Editing a nanobody against an AlpA family phage regulatory protein

The site on this target poses a problem of mixed chemistry. It is largely helical, with charged and polar side chains lying among hydrophobic ones, so a binder must cover the greasy patches without leaving buried charges unpaired. The target is an AlpA family phage regulatory protein from Agarivorans sp. B2Z047, possibly a single domain of it, and the binder was a 121-residue nanobody.

Target sequence: MRFITLKEVLKKLSISRSALYLKIQTKQMPQPIKLGARRVAWLEHEIDEVIAILANGRSSDDIQRLVENQINTRKEMLIKMGLDQS

Starting nanobody: QVQLQESGGGLVQAGGSLRLSCTYSGQTSNKFYRGWFRQAPGKERETVATIRLSIDLPQYADAVKGRFTISRDNAKDTVYLEMNSLKPEDTAVYYCASDGLGYGPGGWYNWGQGTQVTVSS

Co-folded model of the target and the binder:
């Protein structure tokens, strides 16, 4: 599992910052994880999964379904990896 | 063209064990999910277990947690469902699937023909 920056996400997707945040708002891209007071990052595997769906021509409903599952499984994934010890 | 071949179904007594296998061929780029689903007569198809290939993360239905294990063999494009402590309510047709997008049954594009599992009391 690897965190990537906004710049890396924009480069991977070849889109603008405003386009990324619109996709997040419409559940076409996962929201970032907060790493600190002013730091956010994305999980690289989540971004790569969306890229693969786009490359395979899946519908926007399919993309939304994937993103919802990505978000719903984040806590379970982090616990399994020993990263979430509240 | 994706083809899914299931094996390992059959009749077993309650408390017994079965191992299902599903071999995927013809897939080109699905790196998301593999899964096992089941459908009992008169019921809707339900998720049994899924595995998220990108991070090797399994998920299970509550009814099978602790009894069933999903696993994979990366080299052979094969996914297994090891079923232990079987109960009569596990009786169903079991399906493997690929090209999924998450735990629920929606968004799964490719399905096997199904294999019958019957658990006698």
């Amino acid at each position: 599992m690897r965190f990537i920056t906004l710049k890396e996400v924009l480069k991977k997707l070849s889109i603008s910052r405003s386009a990324l945040y619109l996709k997040i708002q419409t559940k076409q891209m996962p929201q970032p994880i907060k790493l600190g007071a002013r730091r956010v990052a994305w999980l690289e595997h989540e971004i790569d999964e969306v890229i693969a769906i786009l490359a395979n021509g899946r519908s926007s409903d399919d993309i939304q379904r994937l993103v919802e599952n990505q978000i719903n499984t984040r806590k379970e994934m982090l616990i399994k990896m020993g990263l979430d010890q509240s | 063209q994706v083809q899914l071949q299931e094996s390992g179904g059959g009749l077993v007594q309650a408390g017994g064990s079965l191992r299902l296998s599903c071999t995927y061929s013809g897939q080109t780029s699905n790196k998301f999910y593999r899964g096992w689903f089941r459908q009992a007569p008169g019921k809707e198809r339900e998720t049994v277990a899924t595995i998220r290939l990108s991070i090797d993360l399994p998920q299970y239905a509550d009814a099978v947690k602790g009894r069933f294990t999903i696993s994979r063999d990366n080299a052979k494009d094969t996914v297994y469902l090891e079923m232990n402590s079987l109960k009569p309510e596990d009786t169903a047709v079991y399906y493997c699937a690929s090209d999924g997008l998450g735990y629920g049954p929606g968004g799964w594009y490719n399905w096997g023909q199904g294999t019958q599992v019957t658990v006698s009391s």

Every structure and outcome here came from prediction, and no binding was measured. Residues are numbered sequentially along each chain, not by an antibody scheme. Each mutant was made from the best design so far, the incumbent, and compared with it. All edits were in the nanobody's binding loops, CDR1 to CDR3.

1. Lysine went in place of Phe32, a CDR1 residue that lay against the target's Glu49, Ala52 and Ile53. The calculation disfavored the mutant, and the starting design remained the incumbent. No reliable pose emerged. Despite the nearby glutamate, a charge may have been ill suited to this partly hydrophobic patch.

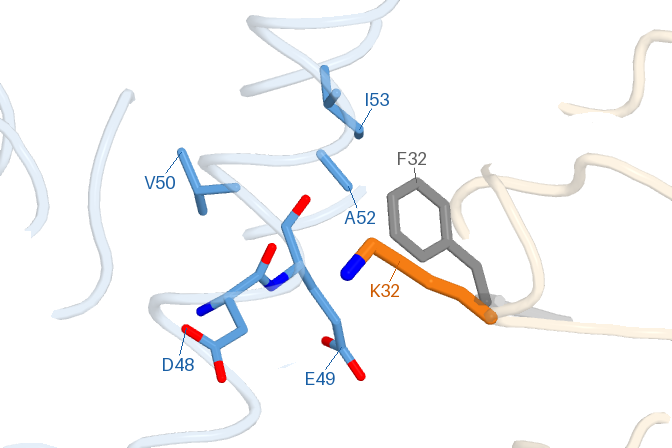
Lysine in place of Phe32, laid onto the earlier pose near the target's Glu49, Ala52 and Ile53, with the old side chain gray, the new one orange and target residues blue. These views use one predicted model apiece and draw its polar contacts as dashes; only those that persist from model to model count as bonds in the text.

2. CDR2 received phenylalanine in place of Arg52, glutamate in place of Asp56 and valine in place of Leu57. The arginine had formed a salt bridge with the target's Glu49 and contacted Gln70 and Thr73; the other two had reached its Lys80, and the leucine also Met77. The modelled interaction got weaker, and the edits were dropped. The pose was uncertain. Losing the charge pair was a plausible cause, though not an isolated one.

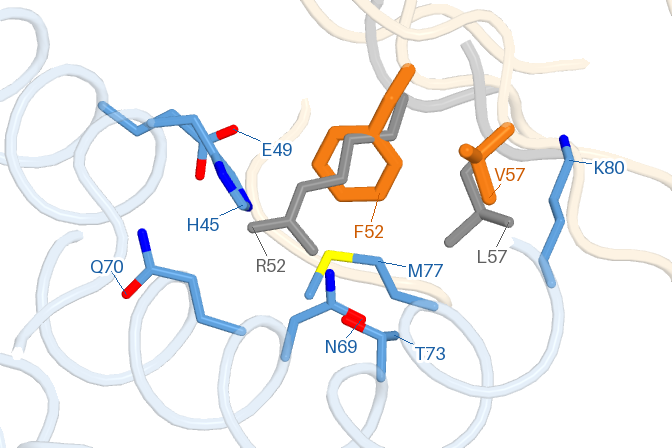
Phenylalanine in place of Arg52 and valine in place of Leu57, laid onto the earlier pose near the target's Glu49, Thr73 and Met77.

3. Valine was put in place of Leu101, which rested in CDR3 against the target's Ile53, Arg58 and Asp62. This mutant was favored by the calculation and became the incumbent. Val101 touched the target's Ile53, Asp62, Arg65 and Leu66, with a backbone-to-backbone hydrogen bond to Leu66, while the nanobody's Leu57 settled against Thr73. The shorter side chain probably let the loop sit closer to the helix.

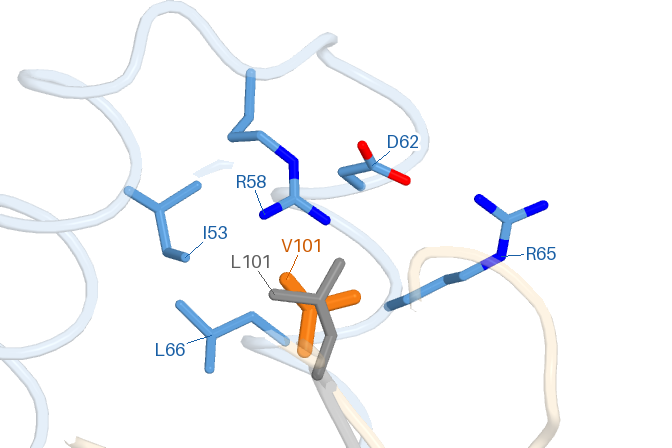
Valine in place of Leu101, with the target's Ile53, Asp62, Arg65 and Leu66.

4. Valine in place of Leu57, now against the target's Thr73, was tried alone. The modelled interaction was essentially unchanged, and leucine stayed. Valine only grazed the target's Met77, suggesting that the leucine's contact was worth little.

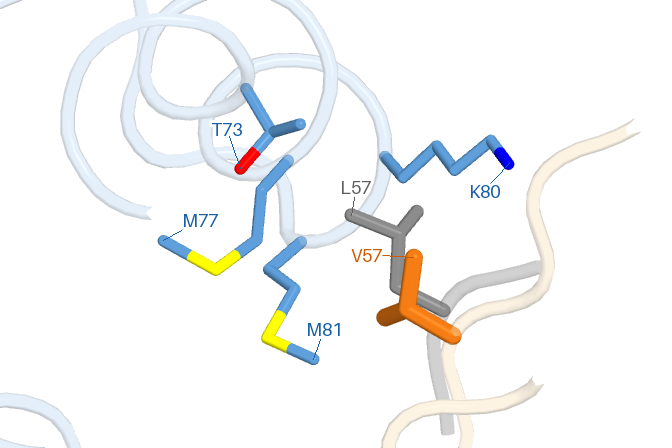
Valine in place of Leu57, near the target's Thr73 and Met77.

5. Isoleucine in place of Leu57 was combined with aspartate in place of Gly102 and arginine in place of Trp108, both in CDR3. The leucine had met the target's Thr73, the glycine had brushed Asn69, and the tryptophan had made no lasting contact. The calculation strongly disfavored the set, which was discarded. There was no dependable pose to inspect. Since position 57 had tolerated valine, the new CDR3 charges were the likelier culprits, perhaps through an effect on loop shape.

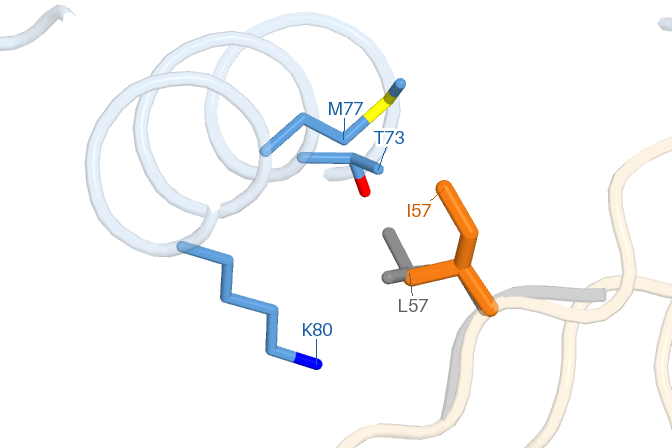
Isoleucine in place of Leu57, laid onto the earlier pose near the target's Thr73, Met77 and Lys80.

6. This mutant carried tyrosine in place of Ser54, glycine in place of Ile55 and tyrosine in place of Asp99. The CDR2 serine had hydrogen-bonded to the target's Glu49, the isoleucine had lain on His45 and Met77, and the CDR3 aspartate had made a backbone hydrogen bond with Arg58. The modelled interaction got much weaker, so the incumbent stood. No convincing pose was found; crowding by the rings and loss of hydrophobic packing could each have contributed.

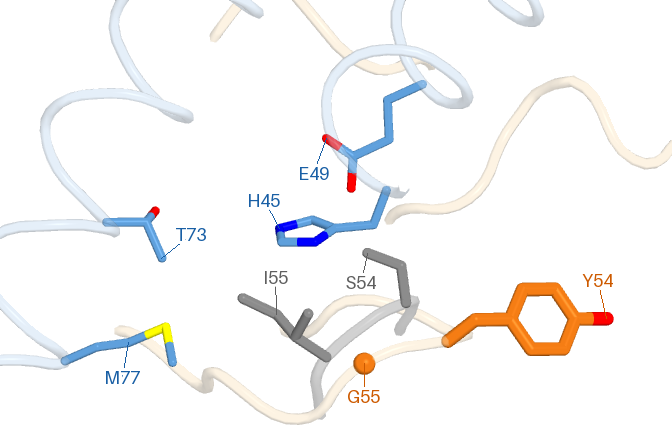
Tyrosine in place of Ser54 and glycine in place of Ile55, laid onto the earlier pose near the target's His45, Glu49 and Met77.

7. Methionine went in place of Asn30 in CDR1, glycine in place of Arg52, and aspartate in place of Gly107 in CDR3. The asparagine had skimmed the target's Asn56 and Arg58, the arginine had engaged His45, Glu49, Gln70 and Thr73, and the glycine had made a backbone hydrogen bond with Arg58. The combination was disfavored by the calculation and set aside. Met30 reached the target's Ile53 and Asp107 paired with Arg65, but Gly52 held nothing, and the nanobody's Ser29, Tyr33 and Ser54 lost their earlier hydrogen bonds. The new contacts, including Tyr33 with the target's Glu49, apparently did not repay those losses.

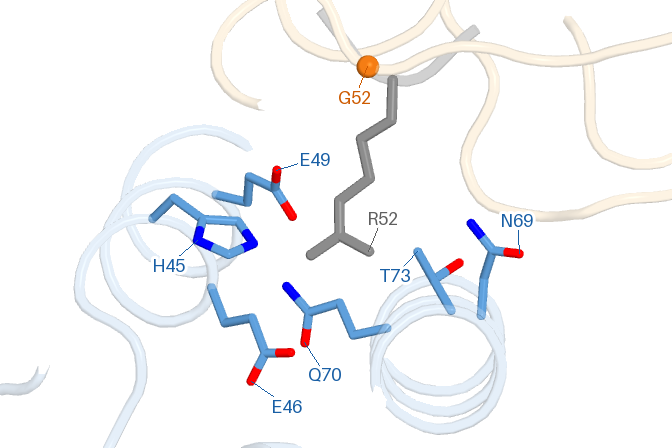
Glycine in place of Arg52, with the target's His45, Glu49, Gln70 and Thr73.

8. Proline was put in place of Ser29, a CDR1 residue hydrogen-bonded to the target's Asn56. The calculation showed no real preference, and serine was retained. Proline made no steady contact, so the bond seemed dispensable.

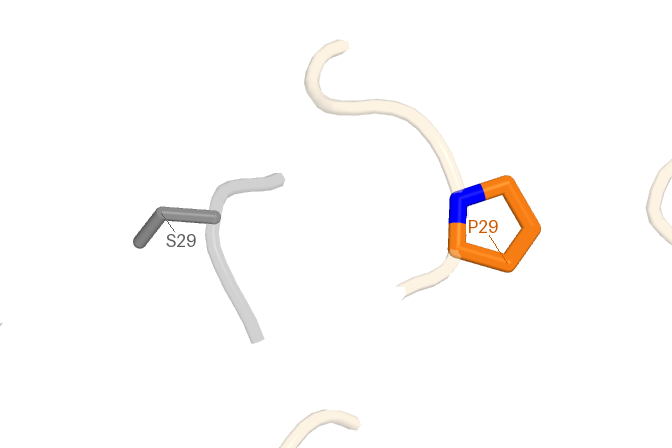
Proline in place of Ser29, with the old binder laid onto the new pose and no target residue near enough to draw.

9. Asparagine in place of Arg52 came with phenylalanine in place of Pro58 in CDR2 and glutamine in place of Asp99. The arginine had held the target's Glu49 and its neighbors, the proline had grazed Glu76, and the aspartate's backbone had bonded to Arg58. A weaker modelled interaction left the incumbent standing. The nanobody docked differently, the new residues only brushing the target's Ile53, Arg58 and Ala52, respectively. Loss of the salt bridge may have helped unseat it.

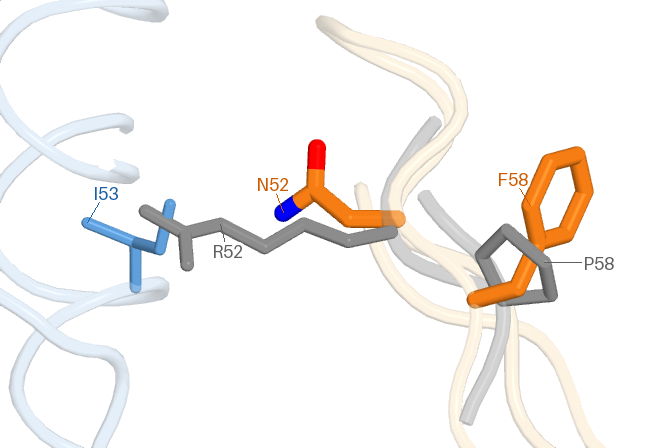
Asparagine in place of Arg52 and phenylalanine in place of Pro58, with the target's Ile53 and the old binder laid onto the new pose.

10. The edits were lysine in place of Tyr33 in CDR1, glutamine in place of Arg52 and arginine in place of Gly107. The tyrosine had contacted the target's Leu66 and Asn69, the arginine had paired with Glu49, and the glycine had bonded to Arg58. Heavily disfavored by the calculation, the mutant was dropped. It had no trustworthy pose. It may have suffered both from removing a positive charge beside the target's glutamate and from adding one near its arginine.

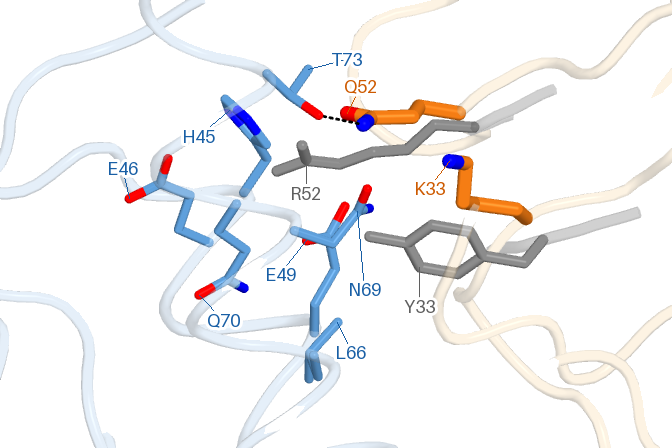
Glutamine in place of Arg52 and lysine in place of Tyr33, with the target's Glu49, Leu66 and Asn69.

11. Glycine went in place of Leu57, and CDR3 took tryptophan in place of Tyr103 and proline in place of Tyr109. The leucine had touched the target's Thr73, Tyr103 had skimmed Asn69, and Tyr109 had lain against Arg58 and hydrogen-bonded to Asp62. The modelled interaction held about level, and nothing was adopted. Gly57 lost contact, Trp103 still skimmed the target's Asn69, and Pro109 kept only Arg58. The nanobody's Ser54 lost its hydrogen bond, and Arg52 shifted from the target's Gln70 and Thr73 toward His45 but kept its salt bridge, which perhaps mattered more.

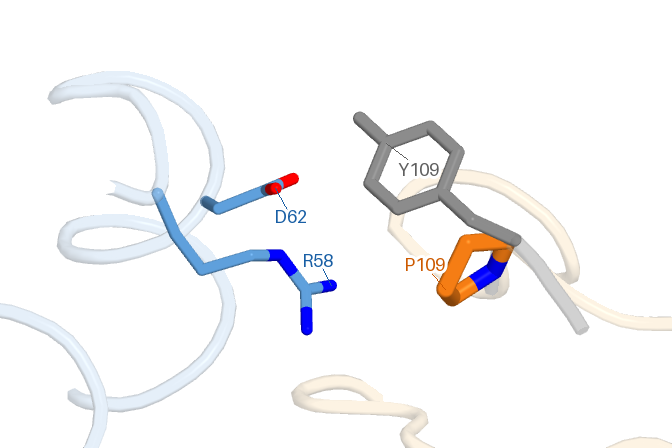
Proline in place of Tyr109, with the target's Arg58 and Asp62.

12. Asparagine was tried in place of the nanobody's Pro58, which lightly touched the target's Glu76. The calculation was indifferent, and proline stayed. Asparagine found no stable partner, consistent with a position at the rim.

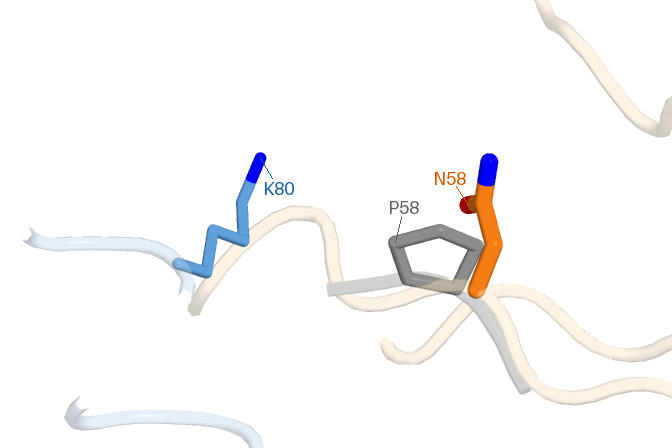
Asparagine in place of Pro58, near the target's Lys80.

13. Threonine went in place of Ser29, the hydrogen-bond partner of the target's Asn56. The modelled interaction hardly moved, so the edit was not kept. Thr29 reached the same asparagine through a backbone hydrogen bond, and the side chain again seemed unimportant.

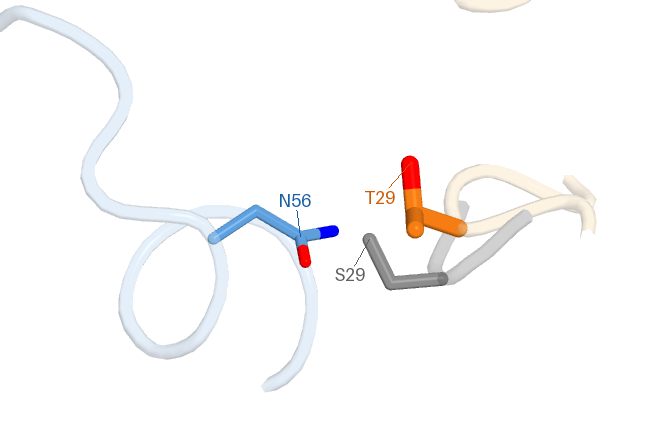
Threonine in place of Ser29, with the target's Asn56.

14. Tryptophan was put in place of Leu57, beside the target's Thr73. The calculation rated the two designs about equal, and leucine remained. The ring spread over the target's Glu76, Met77 and Lys80, while the nanobody's Ser29 let go of Asn56. Extra contact at this edge evidently bought little.

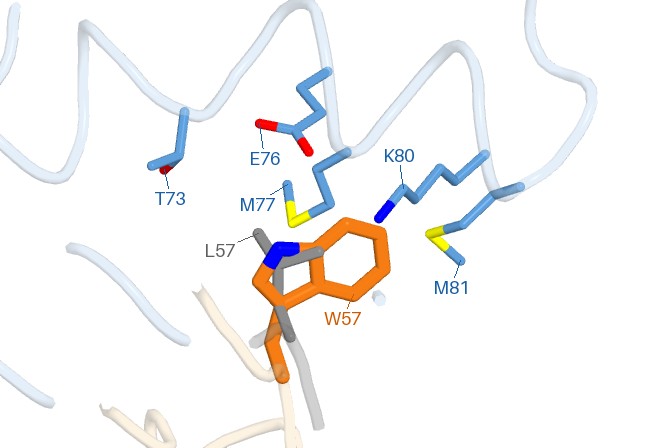
Tryptophan in place of Leu57, with the target's Glu76, Met77 and Lys80.

15. Phenylalanine went in place of Gln59, a CDR2 residue hydrogen-bonded to the target's Asn69. The modelled interaction weakened, and glutamine was kept. No pose could be assigned with confidence. A phenyl ring cannot replace an amide's hydrogen bond, and it may also have been too bulky.

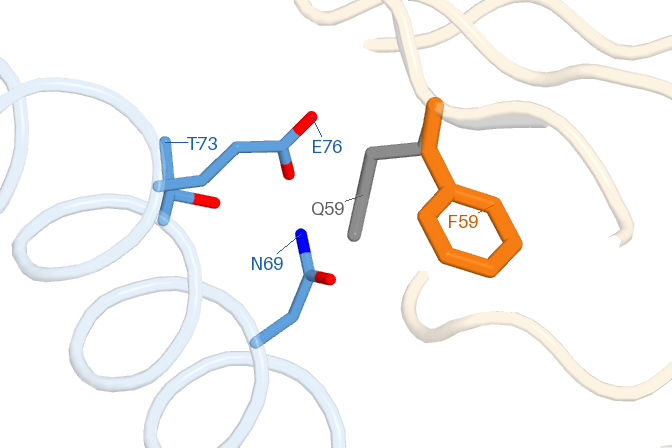
Phenylalanine in place of Gln59, laid onto the earlier pose near the target's Asn69, Thr73 and Glu76.

16. Valine was put in place of Phe32, which at this stage lay on the target's Glu49 and Ala52. The calculation favored the mutant, making it the incumbent. Val32 touched only the target's Glu49, and the nanobody's Ser29 lost its bond to Asn56, so the contacts did not explain the gain. Taken with the lysine result, it suggested that a compact, uncharged side chain fitted best.

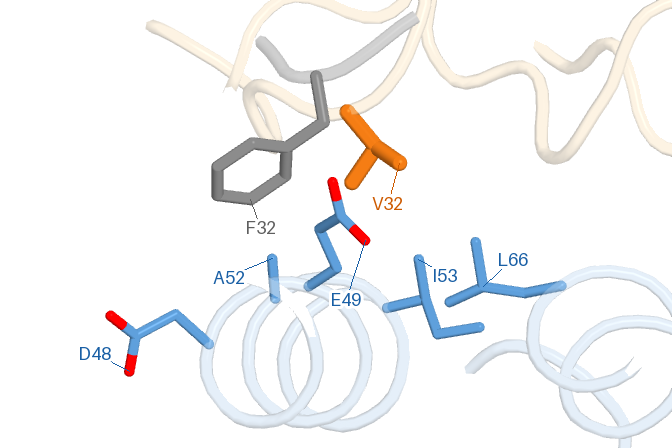
Valine in place of Phe32, with the target's Glu49, Ala52 and Ile53.

17. Glycine in place of Asn30 was combined with lysine in place of Leu57 and glutamine in place of Tyr109. The old residues had rested, respectively, on the target's Ala52, on Thr73 and Glu76, and on Arg58. The modelled interaction got stronger, and all three edits were carried forward. Gly30 skimmed the target's Ala52, Ile53 and Asn56, Lys57 made no steady contact, and Gln109 stayed on Arg58. The nanobody's Arg52 left the target's Gln70 and Thr73, and its Ile55 left Met77. These contacts offered no clear reason for the gain, and no one edit could be credited.

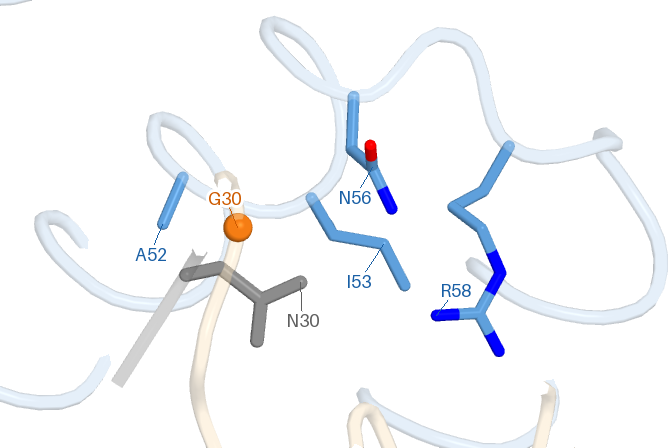
Glycine in place of Asn30, with the target's Ala52, Ile53, Asn56 and Arg58.

That mutant was the best design overall, differing from the start by Gly30, Val32, Lys57, Val101 and Gln109. The calculation favored it by a wide margin over the starting nanobody, with moderate confidence in the interface.

Final nanobody: QVQLQESGGGLVQAGGSLRLSCTYSGQTSGKVYRGWFRQAPGKERETVATIRLSIDKPQYADAVKGRFTISRDNAKDTVYLEMNSLKPEDTAVYYCASDGVGYGPGGWQNWGQGTQVTVSS

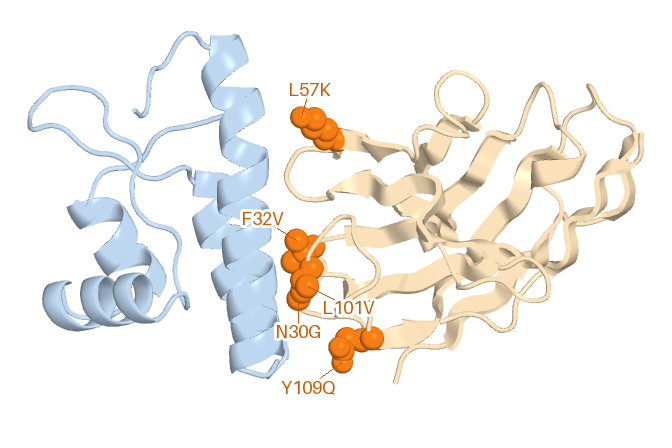
The final complex, with the target pale blue, the nanobody pale orange and side chains that differ from the start as orange spheres.

The predictions favor a binder that holds three parts of this target. The first is the target's Glu49, met by a salt bridge from Arg52, a hydrogen bond from the small Ser54 and packing from Val32, with the hydrophobic Ile55 on the target's His45 nearby. The second is the target's Arg65 and Leu66, covered by Val101. The third is the target's Arg58, held by backbone hydrogen bonds from Asp99 and Gly107 and by packing from Gln109.

The clearest preference is for compact hydrophobic side chains at binder positions 32 and 101, where valine alone improved the predicted interaction. The predictions argue against lysine at 32, phenylalanine in place of the polar Gln59, and replacing Arg52, although that arginine was only ever changed alongside other residues. The edits made singly at binder positions 29, 57 and 58 made little difference, and more contact did not in itself mean stronger predicted binding.